A binder for this site on the CRISPR-associated endonuclease Cas2 from a Micrarchaeota archaeon faces a mixed chemical problem: the largely helical surface is rich in arginine and lysine, yet also presents aliphatic and aromatic side chains. Charge pairing and nonpolar packing must share the same space.

Target sequence: MQILYLYDIKARNKREFNRVKRSFYYHLNKLALKRSSFRTKSALLIDGTKEQLLDAFFKRFGNKVEVYKVVAKSVEMF

Starting antibody Fv: VH: EVQLQESGPGLVKPSQSLSLTCTVTGYSISDDYKWNWLRQLPGNKLEWMGYISDDGKTYYNPSLKRRISITRDTSKNQFFLQLNSVTTEDTATYYCARDDIDTFVTLAYWGQGTSVTVSS VL: DIQMTQTTSSLSASLGDRVTISCRASQDIYGFLNWYQQKPDGTVKLLIYYTSDLQSGVPSRFSGSGSGTDYSLTISNLDQDDIATYFCQQDFTSPFTFGGGTKLEIK

Here is the predicted structure of the unmutated complex.
């Protein structure tokens, strides 16, 4: 089972955007995810065993980060 | 620098409501961060009670969810705790606190605490 | 709920000593672990967040480590000002729970 997280940083202005972006990627890097999990900008593909971790991570940002979570049996890339 | 200060009655009778105010200076409670209530029960038992975020949404400890309400008055830069139907087991020191890291409940700034006794 | 356990409730040491305070989580908290200092007058200060990151203004003789379920706070070169109770806290998932505290005394 694979899970695709699509996320977008939401901010009221450029200063808030830069602060949230710095905090988001700082803490995301602390999770020590495999480099191959990062697909394109704002897209994270992970094994289902890390679902609880990533759900908890994204939920902490509240309204500052918009997240779509896609649960898939398989993902193909052309 | 942000400062938080708790105030309210120190004695509340059982079955009544406990109401506390946190007055914030040095930062607007509507600009950012999470604005928390905590308590320390007898025996060093620290408990996170809940927060109100900068956008006004509230999040509560499930153990208190039916009794707790956190509100705010942004014009006075204050946020409030109401705990209903109190018992002697709600006797504690109550703290307000703000986080410092956008997404975590990492409580960087604390008030000095206020003691509340629930007694007949 | 995630239970946070500090099995040592009190600890006595000498000025200049190095002490380690332990904290265990009932499940993996992925490093989302903070340390607080509560002075005898009741004032509370954040020391360490994210396992090992030092809060601004905190002396470097405080350090944190750990992973998974097992975490520790180390205080080097103990000072009289370190007389306090130390609490761990997880902020991985709600409710954000605390350990029972470890009281440090200087003999």
């Amino acid at each position: 089972m694979q899970i695709l997280y699509l996320y977008d940083i939401k901010a009221r202005n450029k200063r808030e955007f830069n602060r949230v972006k710095r905090s988001f990627y700082y803490h995301l890097n602390k999770l020590a995810l495999k480099r191959s999990s990062f697909r394109t900008k704002s897209a994270l593909l992970i094994d289902g065993t890390k679902e609880q971790l990533l759900d908890a991570f994204f939920k902490r940002f509240g309204n500052k980060v918009e997240v779509y979570k896609v649960v898939a049996k398989s993902v193909e890339m052309f | 620098e942000v400062q938080l200060q708790e105030s309210g009655p120190g004695l509340v009778k059982p079955s009544q409501s406990l109401s506390l105010t946190c007055t914030v200076t040095g930062y607007s409670i509507s600009d950012d961060y999470k604005w928390n209530w905590l308590r320390q029960l007898p025996g060093n038992k620290l408990e996170w009670m809940g927060y109100i975020s900068d956008d006004g949404k509230t999040y509560y400890n499930p153990s208190l969810k039916r009794r707790i309400s956190i509100t705010r008055d942004t014009s006075k830069n204050q946020f409030f705790l109401q705990l209903n139907s109190v018992t002697t087991e709600d006797t504690a020191t109550y703290y307000c606190a703000r986080d410092d890291i956008d997404t975590f409940v990492t409580l960087a700034y604390w008030g000095q605490g206020t003691s509340v006794t629930v007694s007949s | 709920d995630i239970q946070m356990t500090q099995t040592t409730s009190s600890l006595s040491a000498s000025l200049g000593d190095r002490v380690t305070i332990s904290c265990r989580a009932s499940q993996d908290i992925y490093g989302f672990l903070n340390w607080y200092q509560q002075k005898p007058d009741g004032t509370v200060k954040l020391l360490i967040y994210y396992t090992s990151d030092l809060q601004s203004g905190v002396p470097s003789r405080f350090s944190g480590s750990g992973s998974g379920t097992d975490y520790s706070l180390t205080i080097s070169n103990l000072d009289q000002d370190d007389i306090a109770t130390y609490f761990c806290q997880q902020d991985f998932t709600s409710p954000f729970t605390f350990g029972g505290g470890t009281k440090l005394e200087i003999k």

All structures and binding changes here are computational predictions, not observations. Binder residues are marked HC (heavy chain) or LC (light chain) and numbered sequentially along each; unmarked residues belong to the target. Each mutant is built on and compared with the working design, the best so far.

## Mutant 1

HC Lys34Arg/Phe104Leu with LC Ser94Thr is predicted to bind more tightly and becomes the working design. In CDR-H3, HC Leu104 keeps the phenylalanine's packing against His27 and Arg60, adding Phe61 and a backbone hydrogen bond to Arg60. The binder shifts, bringing HC Ile101 against Arg19 and Phe61. HC position 34 still only grazes Arg60, and LC position 94 makes no lasting contact. The smaller leucine may fit better, though it is not tested alone.

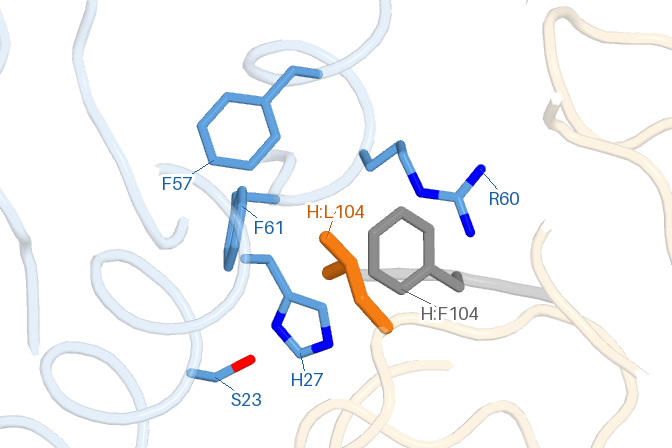
HC Phe104Leu near His27, Arg60 and Phe61, with the old side chain gray, the new one orange and target residues blue. Here and below, any dashes link polar atoms that lie close in one sampled model; the text goes by what most predictions agree on, which may be fewer bonds.

## Mutant 2

HC Ser30Gln with LC Tyr30Asp/Phe32Tyr is predicted to weaken binding greatly. Previously, the HC Ser30 backbone bonded to Arg12, while in CDR-L1, LC Tyr30 lay against Leu53 and LC Phe32 against Arg60. The mutant cannot be placed reliably, so its contacts are unknown, but a carboxylate is plausibly a poor partner for leucine.

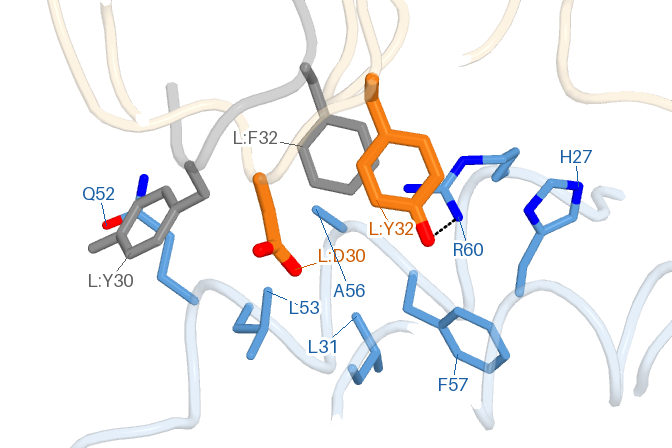
LC Phe32Tyr and LC Tyr30Asp near Leu53, Ala56 and Arg60.

## Mutant 3

HC Asp32Glu/Leu104Gly with LC Phe32Gly comes out far behind in the prediction. HC Glu32 preserves the salt bridge to Arg19. HC Gly104 makes backbone hydrogen bonds but gives up the leucine's packing, and LC Gly32 loses touch with Arg60. Stripping away nonpolar surface is the likely cost.

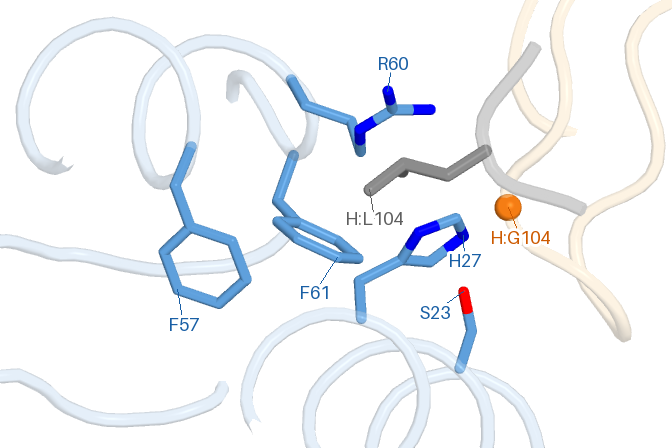
HC Leu104Gly near His27, Arg60 and Phe61.

## Mutant 4

HC Tyr27Ser/Asp32Gly/Asp54Trp is predicted to diminish binding. HC Gly32 trades the Arg19 salt bridge for a backbone bond to Lys64. In CDR-H2, HC Trp54 packs and hydrogen-bonds with Asn63 instead of pairing with Lys64, while HC position 27 loses a marginal contact with Arg19. The new contacts apparently cannot repay the lost charge pairs.

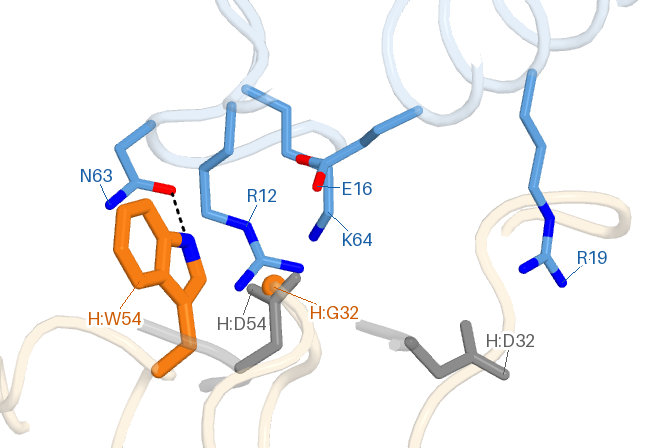
HC Asp54Trp and HC Asp32Gly near Arg19, Asn63 and Lys64.

## Mutant 5

HC Tyr33Arg with LC Phe32Gly/Phe92Leu is predicted to bind much more weakly. HC Tyr33 had no stable contact, whereas LC Phe32 covered Arg60 and LC Phe92 covered Ala56. No dependable binding mode emerges; removing both rings may leave this helix poorly supported.

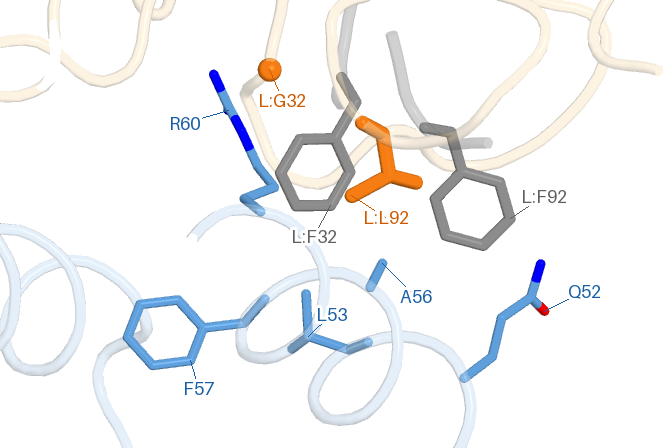
LC Phe92Leu and LC Phe32Gly near Ala56 and Arg60.

## Mutant 6

For HC Tyr33Ser/Arg34Phe with LC Phe32His, the prediction is much weaker binding. The mutant's placement is uncertain. Of the replaced residues, only LC Phe32 packed against the target, at Arg60. The smaller, more polar histidine may serve poorly there, although the HC substitutions could also disturb their loop.

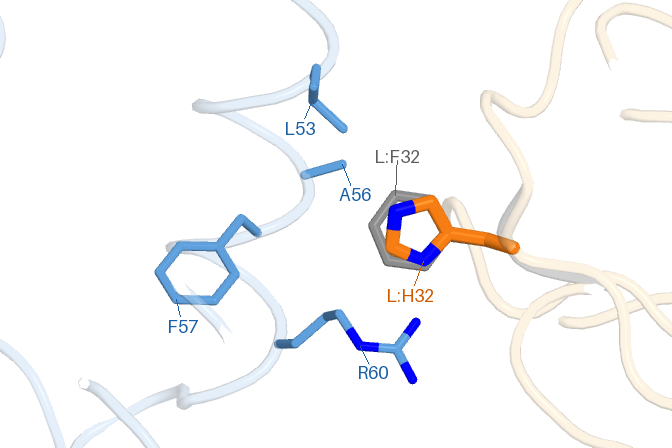
LC Phe32His, overlaid on the earlier design's pose, near Phe57 and Arg60.

## Mutant 7

HC Thr103Arg/Leu104Lys with LC Tyr30Trp falls far behind in the prediction. The original residues supplied a backbone bond to His27, the leucine's packing and a contact with Leu53, respectively. With no trustworthy complex to inspect, repulsion between the added positive charges and Arg60 is only a reasonable guess.

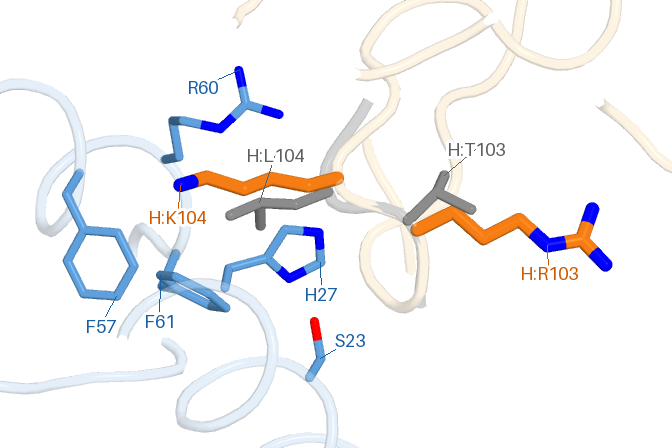
HC Leu104Lys and HC Thr103Arg near His27, Arg60 and Phe61.

## Mutant 8

HC Asp32Phe/Tyr33Val/Val105Gly is predicted to boost binding greatly and becomes the working design. In CDR-H1, HC Phe32 exchanges the Arg19 salt bridge for packing against Glu16, Arg19, Val20 and Lys64. Long charged side chains have hydrocarbon stems, which a ring can cover along with the valine.

HC Gly105 forms a backbone hydrogen bond to Arg60, which the valine only brushed, and LC Phe32 gains Phe57. HC position 33 still has no steady contact. Both the new ring and a closer backbone approach could contribute.

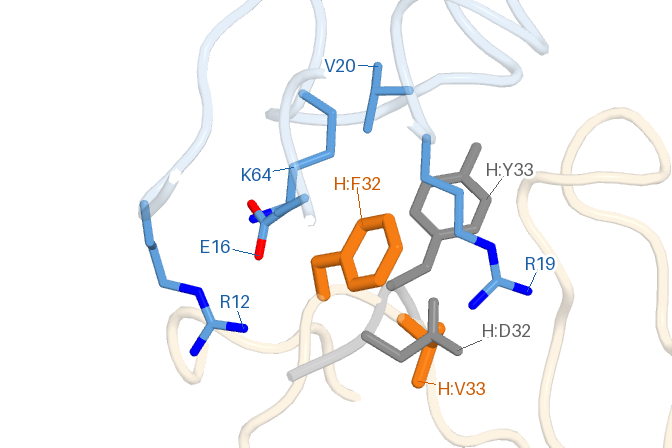
HC Asp32Phe and HC Tyr33Val near Glu16, Arg19, Val20 and Lys64, with the old binder overlaid on the new pose.

## Mutant 9

HC Ile101Thr/Leu104Arg with LC Phe32Met is predicted to diminish binding sharply. HC Thr101 loses the isoleucine's packing on Arg19 and Phe61. HC Arg104 bonds to the Arg60 backbone and keeps Phe61, but abandons His27 and Phe57. LC Met32 only skims the surface where the ring covered Leu53, Ala56, Phe57 and Arg60. The binder shifts, and its new polar contacts seem inadequate compensation.

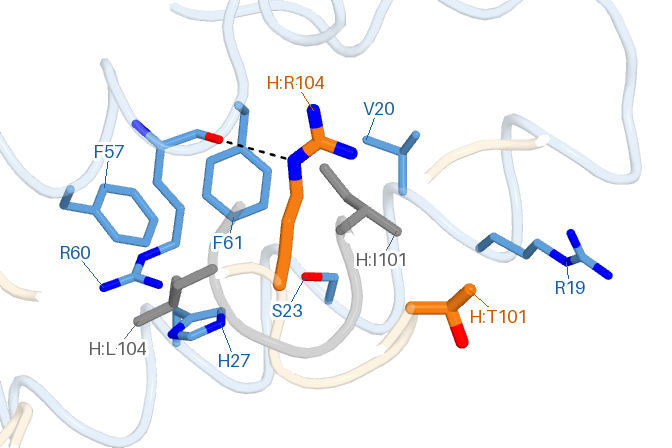
HC Leu104Arg and HC Ile101Thr near Arg19, His27, Phe57 and Phe61.

## Mutant 10

HC Asp31Glu/Leu104Trp with LC Phe96Trp is predicted to bind far more weakly. HC Glu31 pairs with Arg15 as well as Arg12, HC Trp104 retains the leucine's partners, and LC Trp96 loses only a faint Arg60 contact. These contacts do not explain the drop. Elsewhere, hydrogen bonds from HC Arg34 to the Arg60 backbone and HC Asp54 to Asn63 disappear, perhaps because the added bulk displaces neighbours.

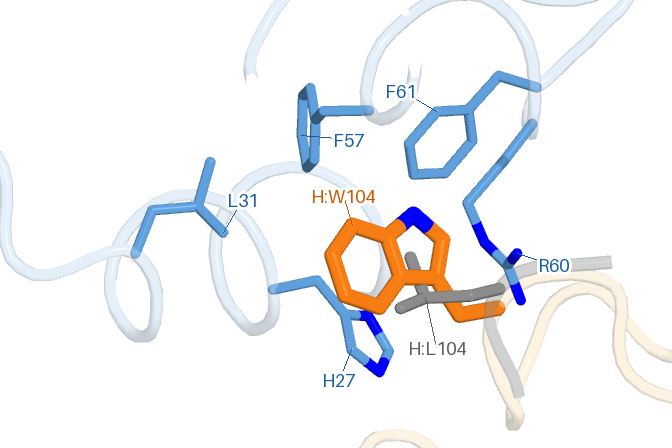
HC Leu104Trp near His27, Phe57, Arg60 and Phe61.

## Mutant 11

HC Tyr27Phe with LC Tyr49Trp/Asp53Asn comes out behind in the prediction. In the framework, LC Trp49 still rests on His27 but lacks the tyrosine's hydrogen bond. In CDR-L2, LC Asn53 reduces the Lys30 salt bridge to a hydrogen bond, and HC Phe27 no longer brushes Arg19. Weaker polar pairing, including a lost bridge from HC Asp31 to Arg12, may be responsible.

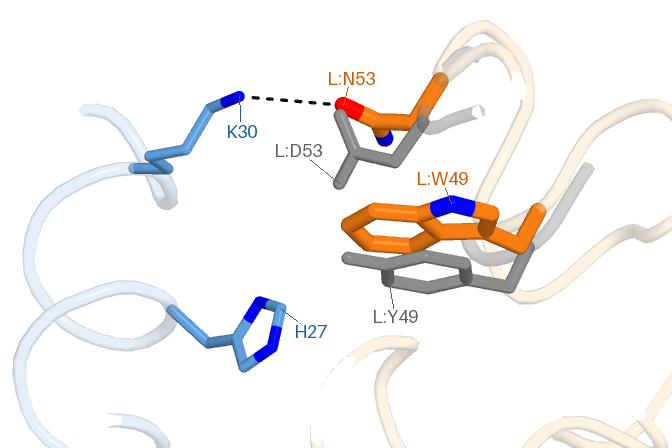
LC Tyr49Trp and LC Asp53Asn near His27 and Lys30.

## Mutant 12

HC Arg34His/Gly105Ala with LC Phe32Ile is predicted to weaken binding substantially. HC His34 and HC Ala105 both lose their predecessors' hydrogen bonds to Arg60, and the branched LC Ile32 makes only glancing contact where the flat ring packed. All three substitutions loosen the hold on Arg60, suggesting that it is an anchor.

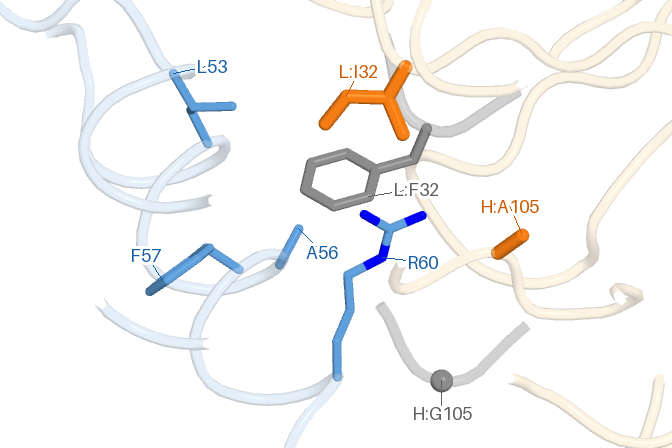
LC Phe32Ile and HC Gly105Ala near Leu53, Phe57 and Arg60.

## Mutant 13

HC Asp100Thr/Gly105Trp with LC Tyr30Gln is predicted to bind more weakly. HC Thr100 forfeits the aspartate's salt bridge to Arg19. HC Trp105 bonds to the Arg60 backbone and packs against Arg60 and Lys64, so a large residue can fit here. LC Gln30 keeps the tyrosine's Gln52 and Leu53 contacts, adding a hydrogen bond to Gln52. The loss may come from broken charge pairs, since HC Asp31 also leaves Arg12.

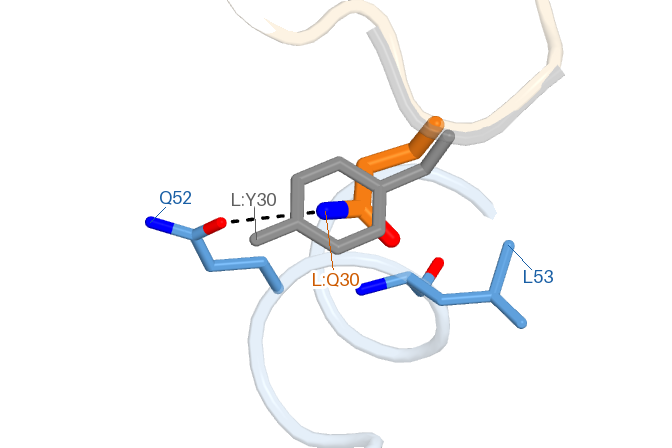
LC Tyr30Gln near Gln52 and Leu53.

## Mutant 14

Predicted binding is far weaker for HC Ile101His/Asp102Tyr with LC Asp91Gln. HC His101 keeps Arg19 but loses Phe61. HC Tyr102 swaps its Arg19 salt bridge for packing on Arg22, Ser23 and Tyr26, and in CDR-L3, LC Gln91 gives up the bridge to Arg60. The binder shifts, possibly because both arginines lose an acidic partner.

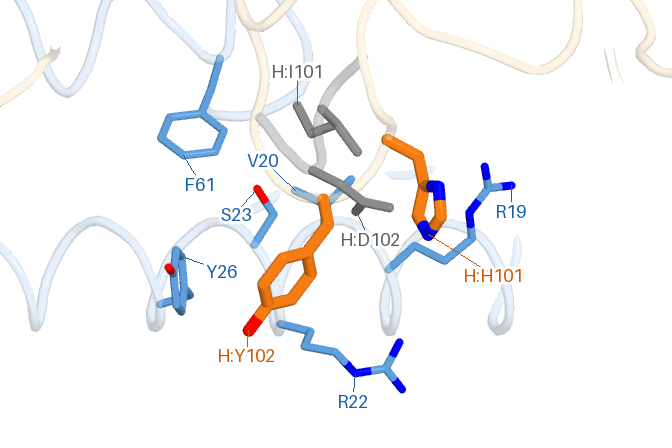
HC Asp102Tyr and HC Ile101His near Arg19, Ser23, Tyr26 and Phe61.

## Mutant 15

HC Phe32Trp/Ile101Thr with LC Asp53Glu lands far behind in the prediction. LC Glu53 preserves the Lys30 bridge, and HC Trp32 keeps the phenylalanine's partners except Glu16. HC Thr101 again loses Arg19 and Phe61, making it a likely contributor, while HC Gly105 and LC Asp91 lose their bonds to Arg60.

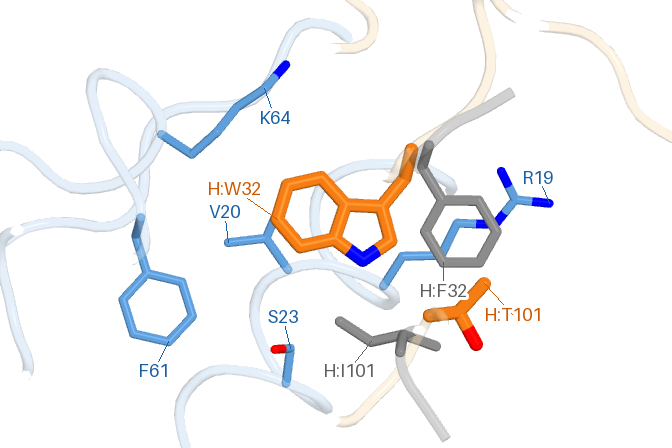
HC Phe32Trp and HC Ile101Thr near Arg19, Val20, Phe61 and Lys64, with the old binder overlaid on the new pose.

## What the target wants

Mutant 8 is the overall best, carrying HC Asp32Phe/Tyr33Val/Lys34Arg/Phe104Leu/Val105Gly and LC Ser94Thr. It is predicted to bind much more tightly than the start, with a confidently modelled interface.

Final design: VH: EVQLQESGPGLVKPSQSLSLTCTVTGYSISDFVRWNWLRQLPGNKLEWMGYISDDGKTYYNPSLKRRISITRDTSKNQFFLQLNSVTTEDTATYYCARDDIDTLGTLAYWGQGTSVTVSS VL: DIQMTQTTSSLSASLGDRVTISCRASQDIYGFLNWYQQKPDGTVKLLIYYTSDLQSGVPSRFSGSGSGTDYSLTISNLDQDDIATYFCQQDFTTPFTFGGGTKLEIK

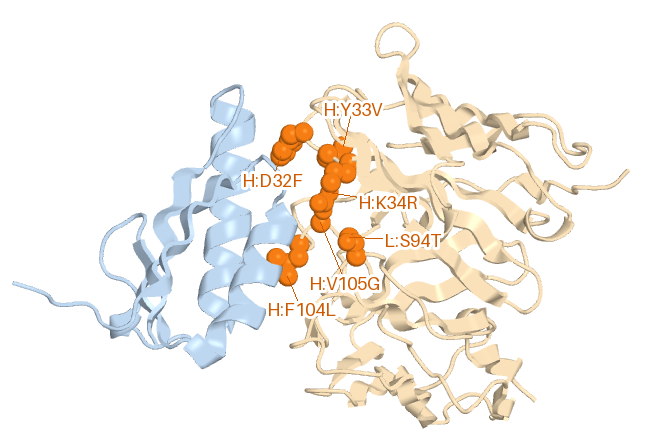
The final complex, with the target pale blue, the binder pale orange and side chains that differ from the start as orange spheres.

Because substitutions always came in groups, individual preferences remain inferences. The predictions favor nonpolar packing: HC Phe32 over Val20 and its charged neighbours, HC Ile101 against Arg19 and Phe61, HC Leu104 against His27, Phe57 and Phe61, and LC Phe32 across Leu53, Ala56, Phe57 and Arg60. Every mutant replacing LC Phe32 falls far behind.

Around this packing, they favor acidic partners for the basic residues: HC Asp100 and HC Asp102 for Arg19, HC Asp31 for Arg12, HC Asp54 for Lys64, LC Asp53 for Lys30 and LC Asp91 for Arg60. Arg60 also takes hydrogen bonds from HC Arg34 and the backbones of HC Leu104 and HC Gly105.

They disfavor polar replacements for HC Ile101, glycine, tryptophan or positive charge at HC position 104, and giving up salt bridges, except at HC position 32, where the best design packs a phenylalanine instead.